Student: The target is GrpE from Atribacterota: MARQKEDEINKDGDMKMNNQKEEPKVINENETLGCDEISIEELKNTCEEYRNTAEEYKKKSEEYLKNLKSLKAEFENYRKRETQYRESFIKSSNRDLILKLLPVMDDMDNAILESKKNEVHQSYIEGAELIYRKLLNILEKEGVRQITTLGEKFDPKYHEAMMTISSPDYEDYAIVDELRKGYVLNEEVLRAAQVSVNRWDKNEKER

The starting binder is: MEEKELIKIIEKALKKIEEAFEEIKKFKERIKKFPDGDSGSDPKFKRQLRILDKIIKDIEEIIKLLKRLLRRLRRRRRR

Backbone model:
Amino acid sequence: MARQKEDEINKDGDMKMNNQKEEPKVINENETLGCDEISIEELKNTCEEYRNTAEEYKKKSEEYLKNLKSLKAEFENYRKRETQYRESFIKSSNRDLILKLLPVMDDMDNAILESKKNEVHQSYIEGAELIYRKLLNILEKEGVRQITTLGEKFDPKYHEAMMTISSPDYEDYAIVDELRKGYVLNEEVLRAAQVSVNRWDKNEKER
Amino acid sequence: MEEKELIKIIEKALKKIEEAFEEIKKFKERIKKFPDGDSGSDPKFKRQLRILDKIIKDIEEIIKLLKRLLRRLRRRRRR
Repeated sequence: MARQKEDEINKDGDMKMNNQKEEPKVINENETLGCDEISIEELKNTCEEYRNTAEEYKKKSEEYLKNLKSLKAEFENYRKRETQYRESFIKSSNRDLILKLLPVMDDMDNAILESKKNEVHQSYIEGAELIYRKLLNILEKEGVRQITTLGEKFDPKYHEAMMTISSPDYEDYAIVDELRKGYVLNEEVLRAAQVSVNRWDKNEKER
Repeated sequence: MEEKELIKIIEKALKKIEEAFEEIKKFKERIKKFPDGDSGSDPKFKRQLRILDKIIKDIEEIIKLLKRLLRRLRRRRRR
């Protein structure tokens, strides 16, 4: 767009127009002259803005990655604790169920003794013994064992003395009879065995 | 008269094991309601459920054996 008509008038009067003007080129062909000088500086400023923005996003990205790693670690710790809690609940509930089966073991033990004492039909004795073995097998699979008594010395951790005898035929504190079976689950005593204990001391009887 | 005492003992055992059986079934149902997480079923809890199923089956058999023994003892006493 040539301004050949307005060259002389525009020197003074077209001040209202030049507030918008930038850009006419000495050489006819291009905006490059104005672009070369102003565009280079604008380019430098734009590049600096992009560089600062990219650095800001890089810092945010690194911060988010750090936070994600921390959150992942917290989540993994939470899952580990939750699994341990549920395992502990199952273990405690299994213990309670086992405790409810011990009186059934006692009743079956008594049933076998009464059957043999009264010489009831052999098939009833065999039936009761089968049931007892099946119950005991369930308990053993769950980690229960019977406390050893006969042939052992009295130990208040595992045994409860219900009766005392005095016999020179047994060692002092020897267990001579088992009155009720005791049980251990893993390392914990569920129920002490009830036993008869020998107390033999030559000097105790002199008073 | 000695068969009367044996019947009482077995009736007591049967009642106790039936009560324990109901508690075991309730315990199994509570474990089944545990959340399994996003990876599906936790292998440890699946294994525990299989163990409980096996225990339940064994106790059902024991209850049947006790009931059969009790019925046989009651019949002989009547005759």

All structures and binding effects here are computed estimates that experiments would need to confirm.

In the first helix, binder L6 touches target A111, while loop residue G37 has no steady partner. True or false: L6F with G37A would favor binding.

Tutor: True, by prediction, so this becomes the incumbent. F6 reaches target A111, S115, V120, Y124 and A128, while A37 stays unengaged. The ring probably fills a largely nonpolar hollow, though the changes aren't separated.

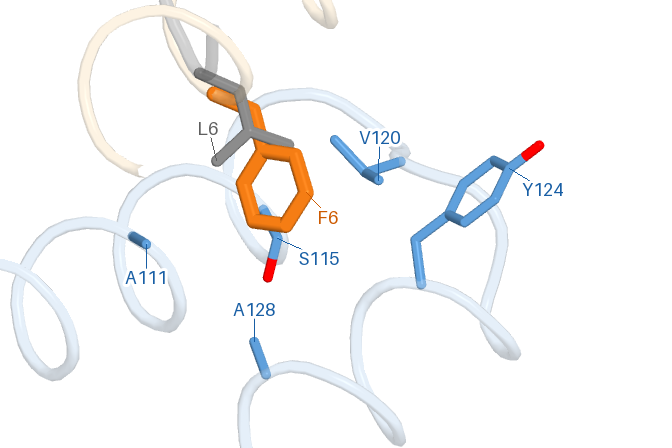
L6F beside target A111, S115, V120, Y124 and A128, with the old side chain gray, the new orange and the target blue. These views use one predicted model apiece and draw its polar contacts as dashes; a bond that most other predictions lack is treated as absent in the text.

Student: Binder E2 touches target N118, and I9 touches D107, A111 and E114. How does predicted affinity respond to E2L with I9V?

Tutor: It falls. L2 still meets N118, but the shorter V9 loses E114, which may contribute.

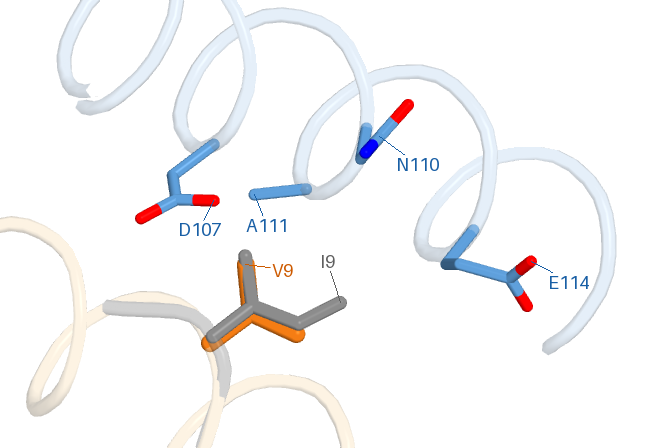
I9V with target D107, N110, A111 and E114.

Student: In the second helix, binder Q48 touches target I90 and hydrogen-bonds to N94. What is expected from Q48G with E2G, beside N118?

Tutor: Probably much weaker binding. G48 loses both partners, G2 only grazes the target, and binder I31 also leaves I90. Glycine may additionally loosen the helix.

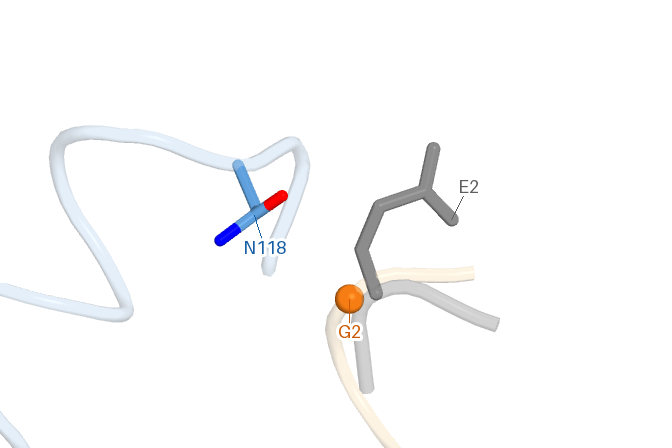
E2G with target N118.

Student: Binder I17 touches target V104, and F27 lies against F89, I90, S93, N94 and L97. Does I17K with F27Y improve or worsen binding?

Tutor: It worsens predicted binding sharply, leaving no reliable bound structure. Burying either a charge or a hydroxyl against nonpolar residues could be costly.

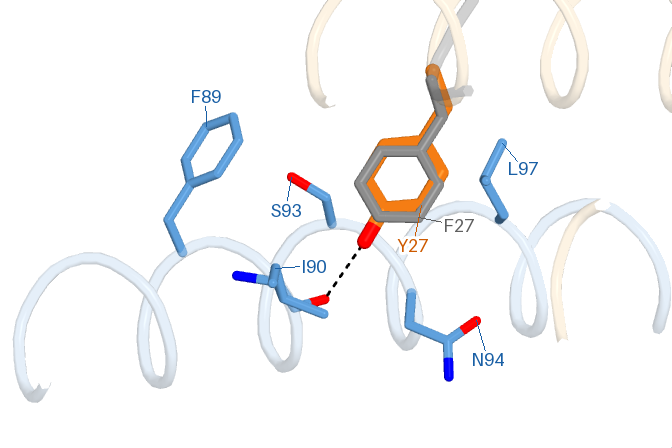
F27Y with target F89, I90, S93, N94 and L97.

Student: Binder A13 grazes target V104, D107 and M108. Is A13L, paired with F27Y on its F89 patch, worth pursuing?

Tutor: No, predicted binding is far worse, and the binder's placement is uncertain. The recurring tyrosine is a suspect, but leucine could also crowd position 13.

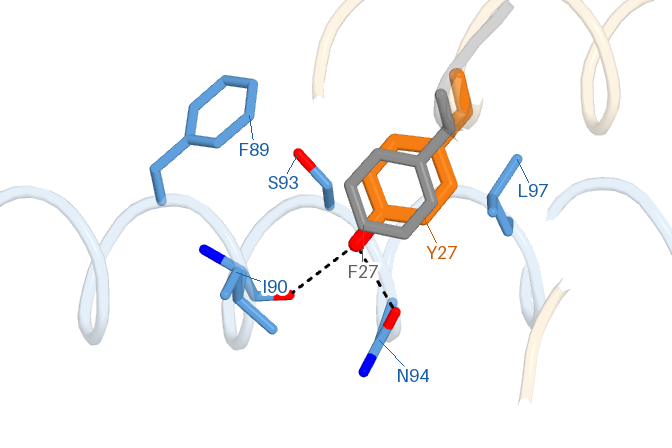
F27Y amid target F89, I90, S93, N94 and L97.

Student: Binder R72 and R76 touch target Y124, and R72 hydrogen-bonds to S123. True or false: R72A with R76A would favor binding over the incumbent.

Tutor: False; predicted binding is about the same, and the incumbent stays. Both alanines only brush Y124, suggesting these arginine contacts contribute little.

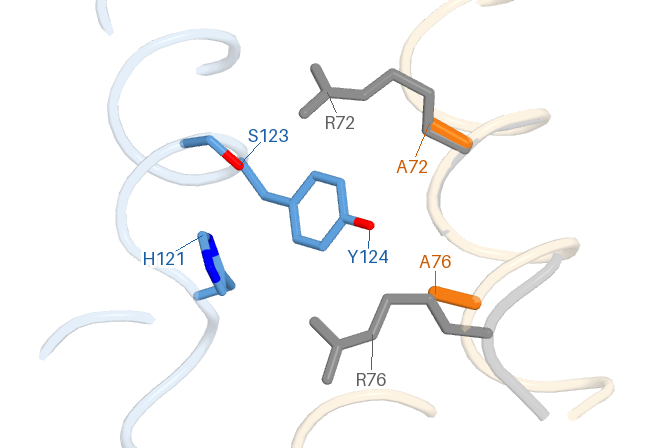
R72A and R76A with target H121, S123 and Y124.

Student: Binder I10 touches target M108, and L73 touches Y124. Describe the predicted affinity after I10W with L73E.

Tutor: It falls steeply, with no dependable complex. Tryptophan may be too bulky beside M108, and glutamate may poorly replace a greasy contact with Y124.

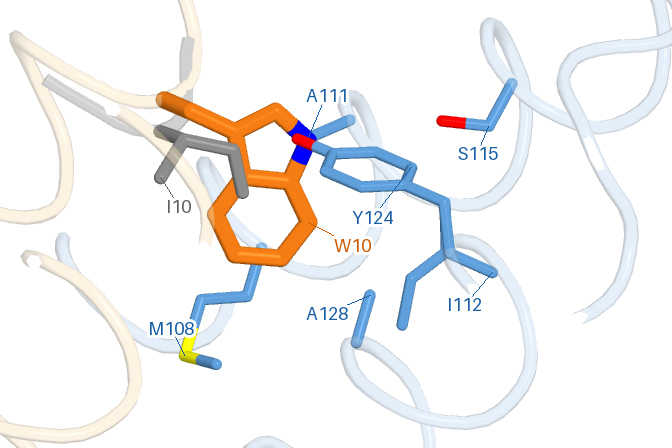
I10W with target M108, A111, I112, S115, Y124 and A128.

Student: Binder R30 touches target F89, and L65 touches I131 and K134. What is the expected outcome of R30K with L65E?

Tutor: Probably diminished binding. E65 keeps both neighbors and forms a salt bridge with K134, while K30 hardly reaches F89. The bridge may not repay putting a charge beside nonpolar I131.

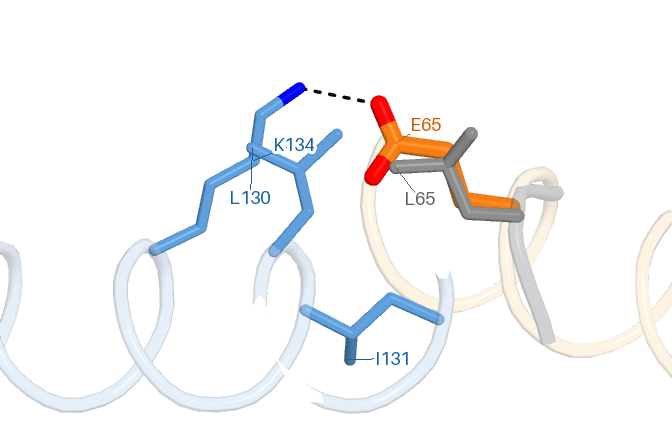
L65E with target L130, I131 and K134.

Student: Binder I51 grazes target E142, and R72 meets S123 and Y124. Does I51L with R72Y help or hurt?

Tutor: It hurts, in the prediction. Y72 keeps arginine's contacts, but L51 has no steady partner. Binder F6, R30 and I55 lose V120, F89 and I138 respectively, hinting at a shifted fit.

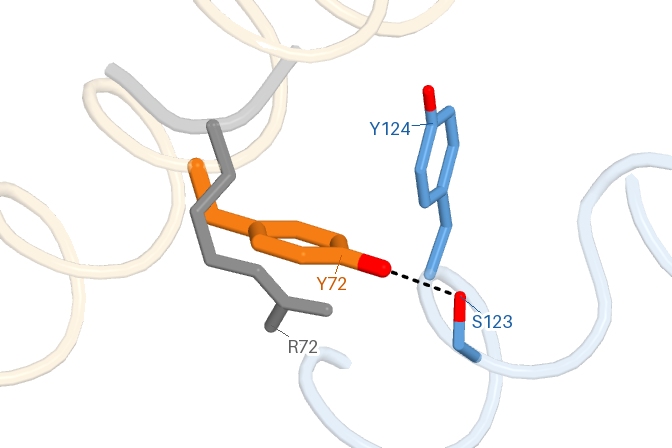
R72Y with target S123 and Y124.

Student: Binder I55 touches target I138 and E142, and L65 touches I131 and K134. Is I55L with L65T worth pursuing?

Tutor: No, it is predicted to bind worse. L55 merely skims I138, and T65 keeps only I131. Both changes seem to thin the second helix's nonpolar contact.

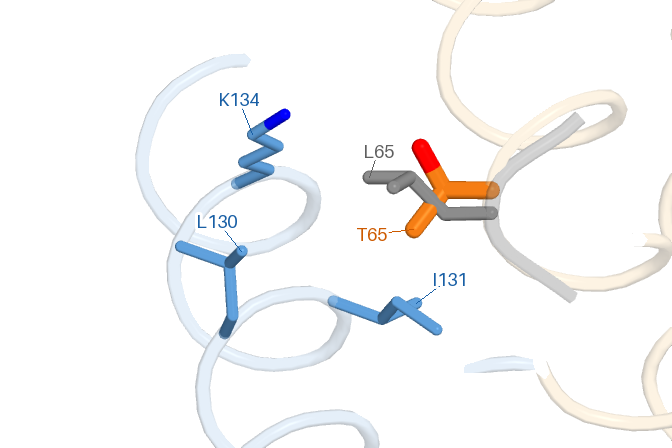
L65T with target L130, I131 and K134.

Student: Binder I24 touches target L97, and R72 meets S123 and Y124. True or false: I24M with R72M would favor binding.

Tutor: False; it is predicted to disfavor binding. M24 adds L101, and M72 loses the S123 hydrogen bond, though alanine lost that harmlessly. Disturbance elsewhere may matter more: binder Q48, I55 and E61 lose interactions with N94, I138 and K134 respectively.

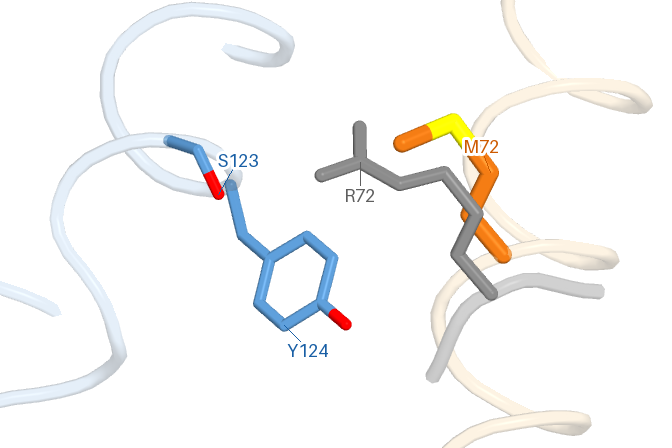
R72M with target S123 and Y124.

Student: Binder K16 touches target P103 and salt-bridges to D107, while D42 has no steady partner. How does predicted affinity respond to K16E with D42L?

Tutor: It falls. E16 keeps P103 but sets a negative charge near D107, probably turning attraction into repulsion. L42 finds no partner either.

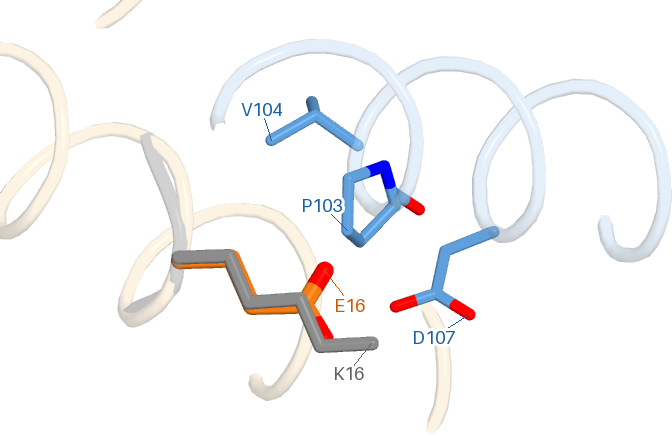
K16E with target P103, V104 and D107.

Student: Binder A20 grazes target K100 and L101, and L73 touches Y124. What is expected from A20V with L73I?

Tutor: Probably improved binding, making this the incumbent. V20 settles against K100 and L101, binder E23 gains a salt bridge with K100, and I73 keeps Y124. Valine plausibly fills a small gap, though either change could contribute.

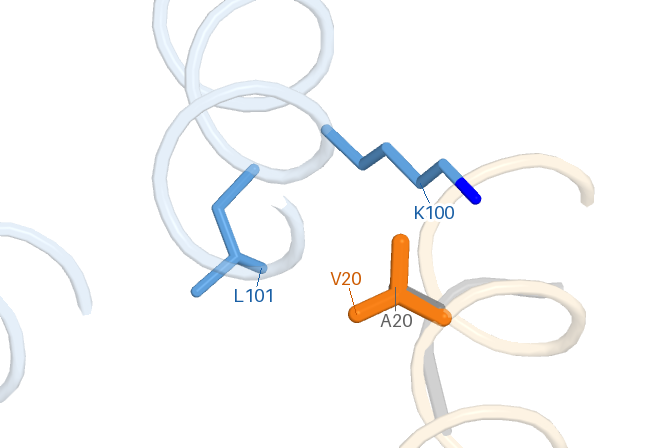
A20V with target K100 and L101.

Student: Binder A13 now touches target D107, and loop residue F34 touches R86 and F89. Does A13H with F34L improve or worsen binding?

Tutor: It greatly worsens predicted binding, and no convincing arrangement emerges. Histidine may not fit alanine's space, while leucine gives up an aromatic partner for F89.

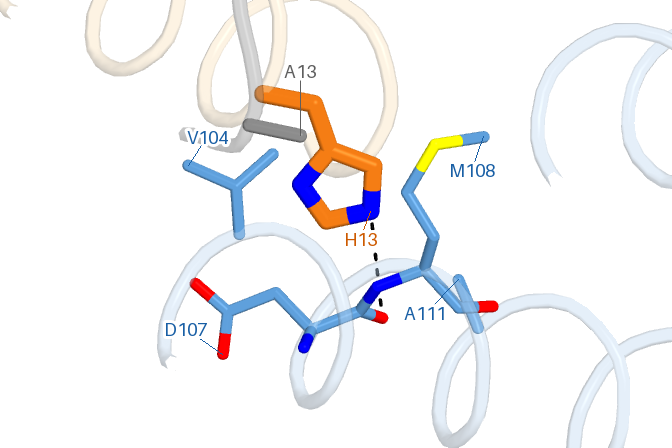
A13H with target V104, D107, M108 and A111.

Student: Binder E23 has that bridge to target K100, and I31 touches I90. Is E23L with I31T worth pursuing?

Tutor: No, predicted binding is weaker. L23 touches K100 but cannot pair with its charge, and T31 loses I90. A new bridge from binder D36 to R86 apparently doesn't compensate.

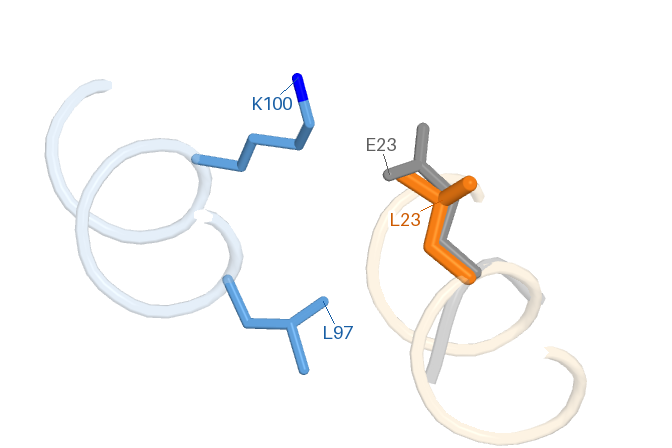
E23L with target L97 and K100.

Student: Binder A13 sits against target D107, and I17 against V104. True or false: A13K with I17D would favor binding.

Tutor: False; predicted binding is far poorer, with no trustworthy complex. Lysine might seem to suit D107, but space may be tight, and aspartate puts a charge against nonpolar V104.

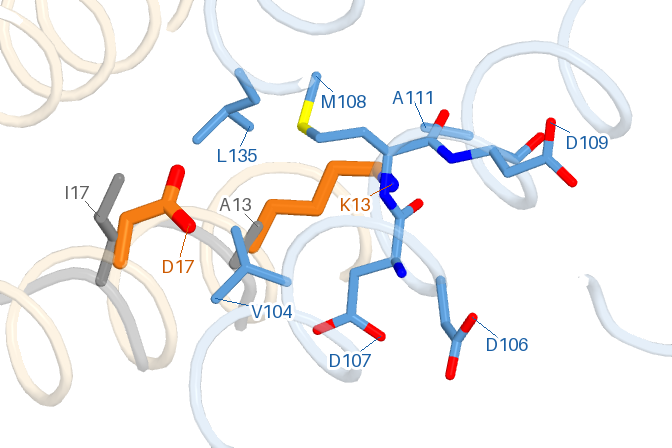
A13K and I17D laid onto the earlier design's pose, with target V104, D107, M108 and their neighbors.

Student: Binder K44 has no steady partner in the incumbent, and L66 touches target M108 and I131. Describe the predicted affinity after K44V with L66F.

Tutor: It rises, and this becomes the incumbent. V44 touches E87, F66 keeps M108 and I131, and binder L65 gains L130. The larger ring may fill that nonpolar patch better, but its effect isn't isolated.

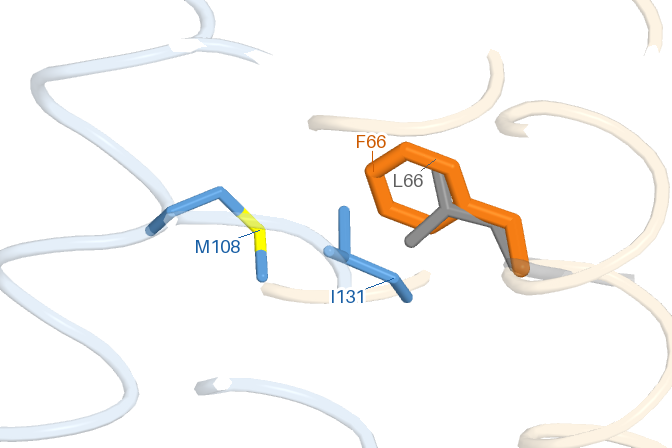
L66F with target M108 and I131.

Student: Binder F6 contacts target A111, S115, V120, Y124 and A128, and I10 touches M108. What is expected from F6M with I10E?

Tutor: Probably greatly diminished binding, with no credible bound structure. Methionine gives up the ring's broad surface, and glutamate likely buries a charge beside M108.

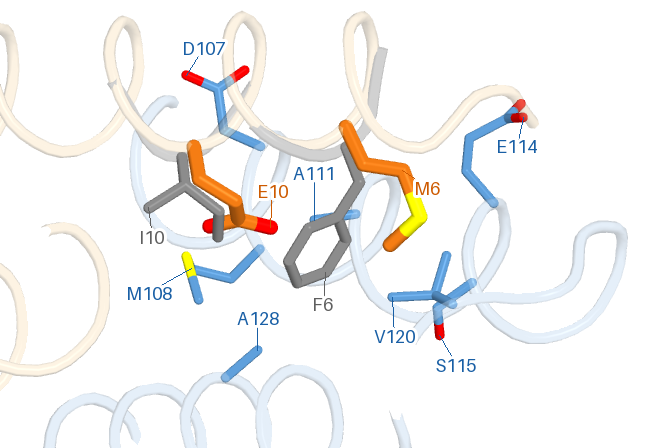
F6M and I10E laid onto the earlier design's pose, with target M108, A111, V120, A128 and their neighbors.

Student: Which design is best overall?

Tutor: The one carrying L6F, G37A, A20V, L73I, K44V and L66F, which is predicted to bind far better than the start: MEEKEFIKIIEKALKKIEEVFEEIKKFKERIKKFPDADSGSDPVFKRQLRILDKIIKDIEEIIKLFKRLLRRIRRRRRR

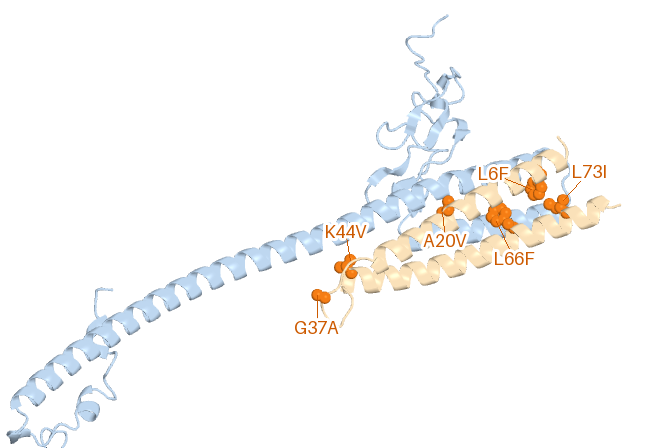
The final complex, target pale blue and binder pale orange, with side chains that differ from the start as orange spheres.

Student: What does this target want from a binder?

Tutor: The predictions favor a well-fitted nonpolar face across both helices, though paired changes make individual roles inferences. Binder F6 fills the hollow by target A111, V120 and Y124, F66 covers M108 and I131, and F27 and F34 meet F89. Aliphatic side chains suit binder 10, 17, 20, 24 and 65, facing target M108, V104, L101, L97 and I131 respectively. Position 13 seems to need something small.

Polar partners appear useful alongside: binder K16 with target D107, E23 with K100, and Q48 with N94. The arginines at 72 and 76 look dispensable.

The predictions argue against charges at binder 10, 17, 65 or 73, an acid at 16, bulk at 13, tryptophan at 10, glycine at 48 and possibly tyrosine at 27.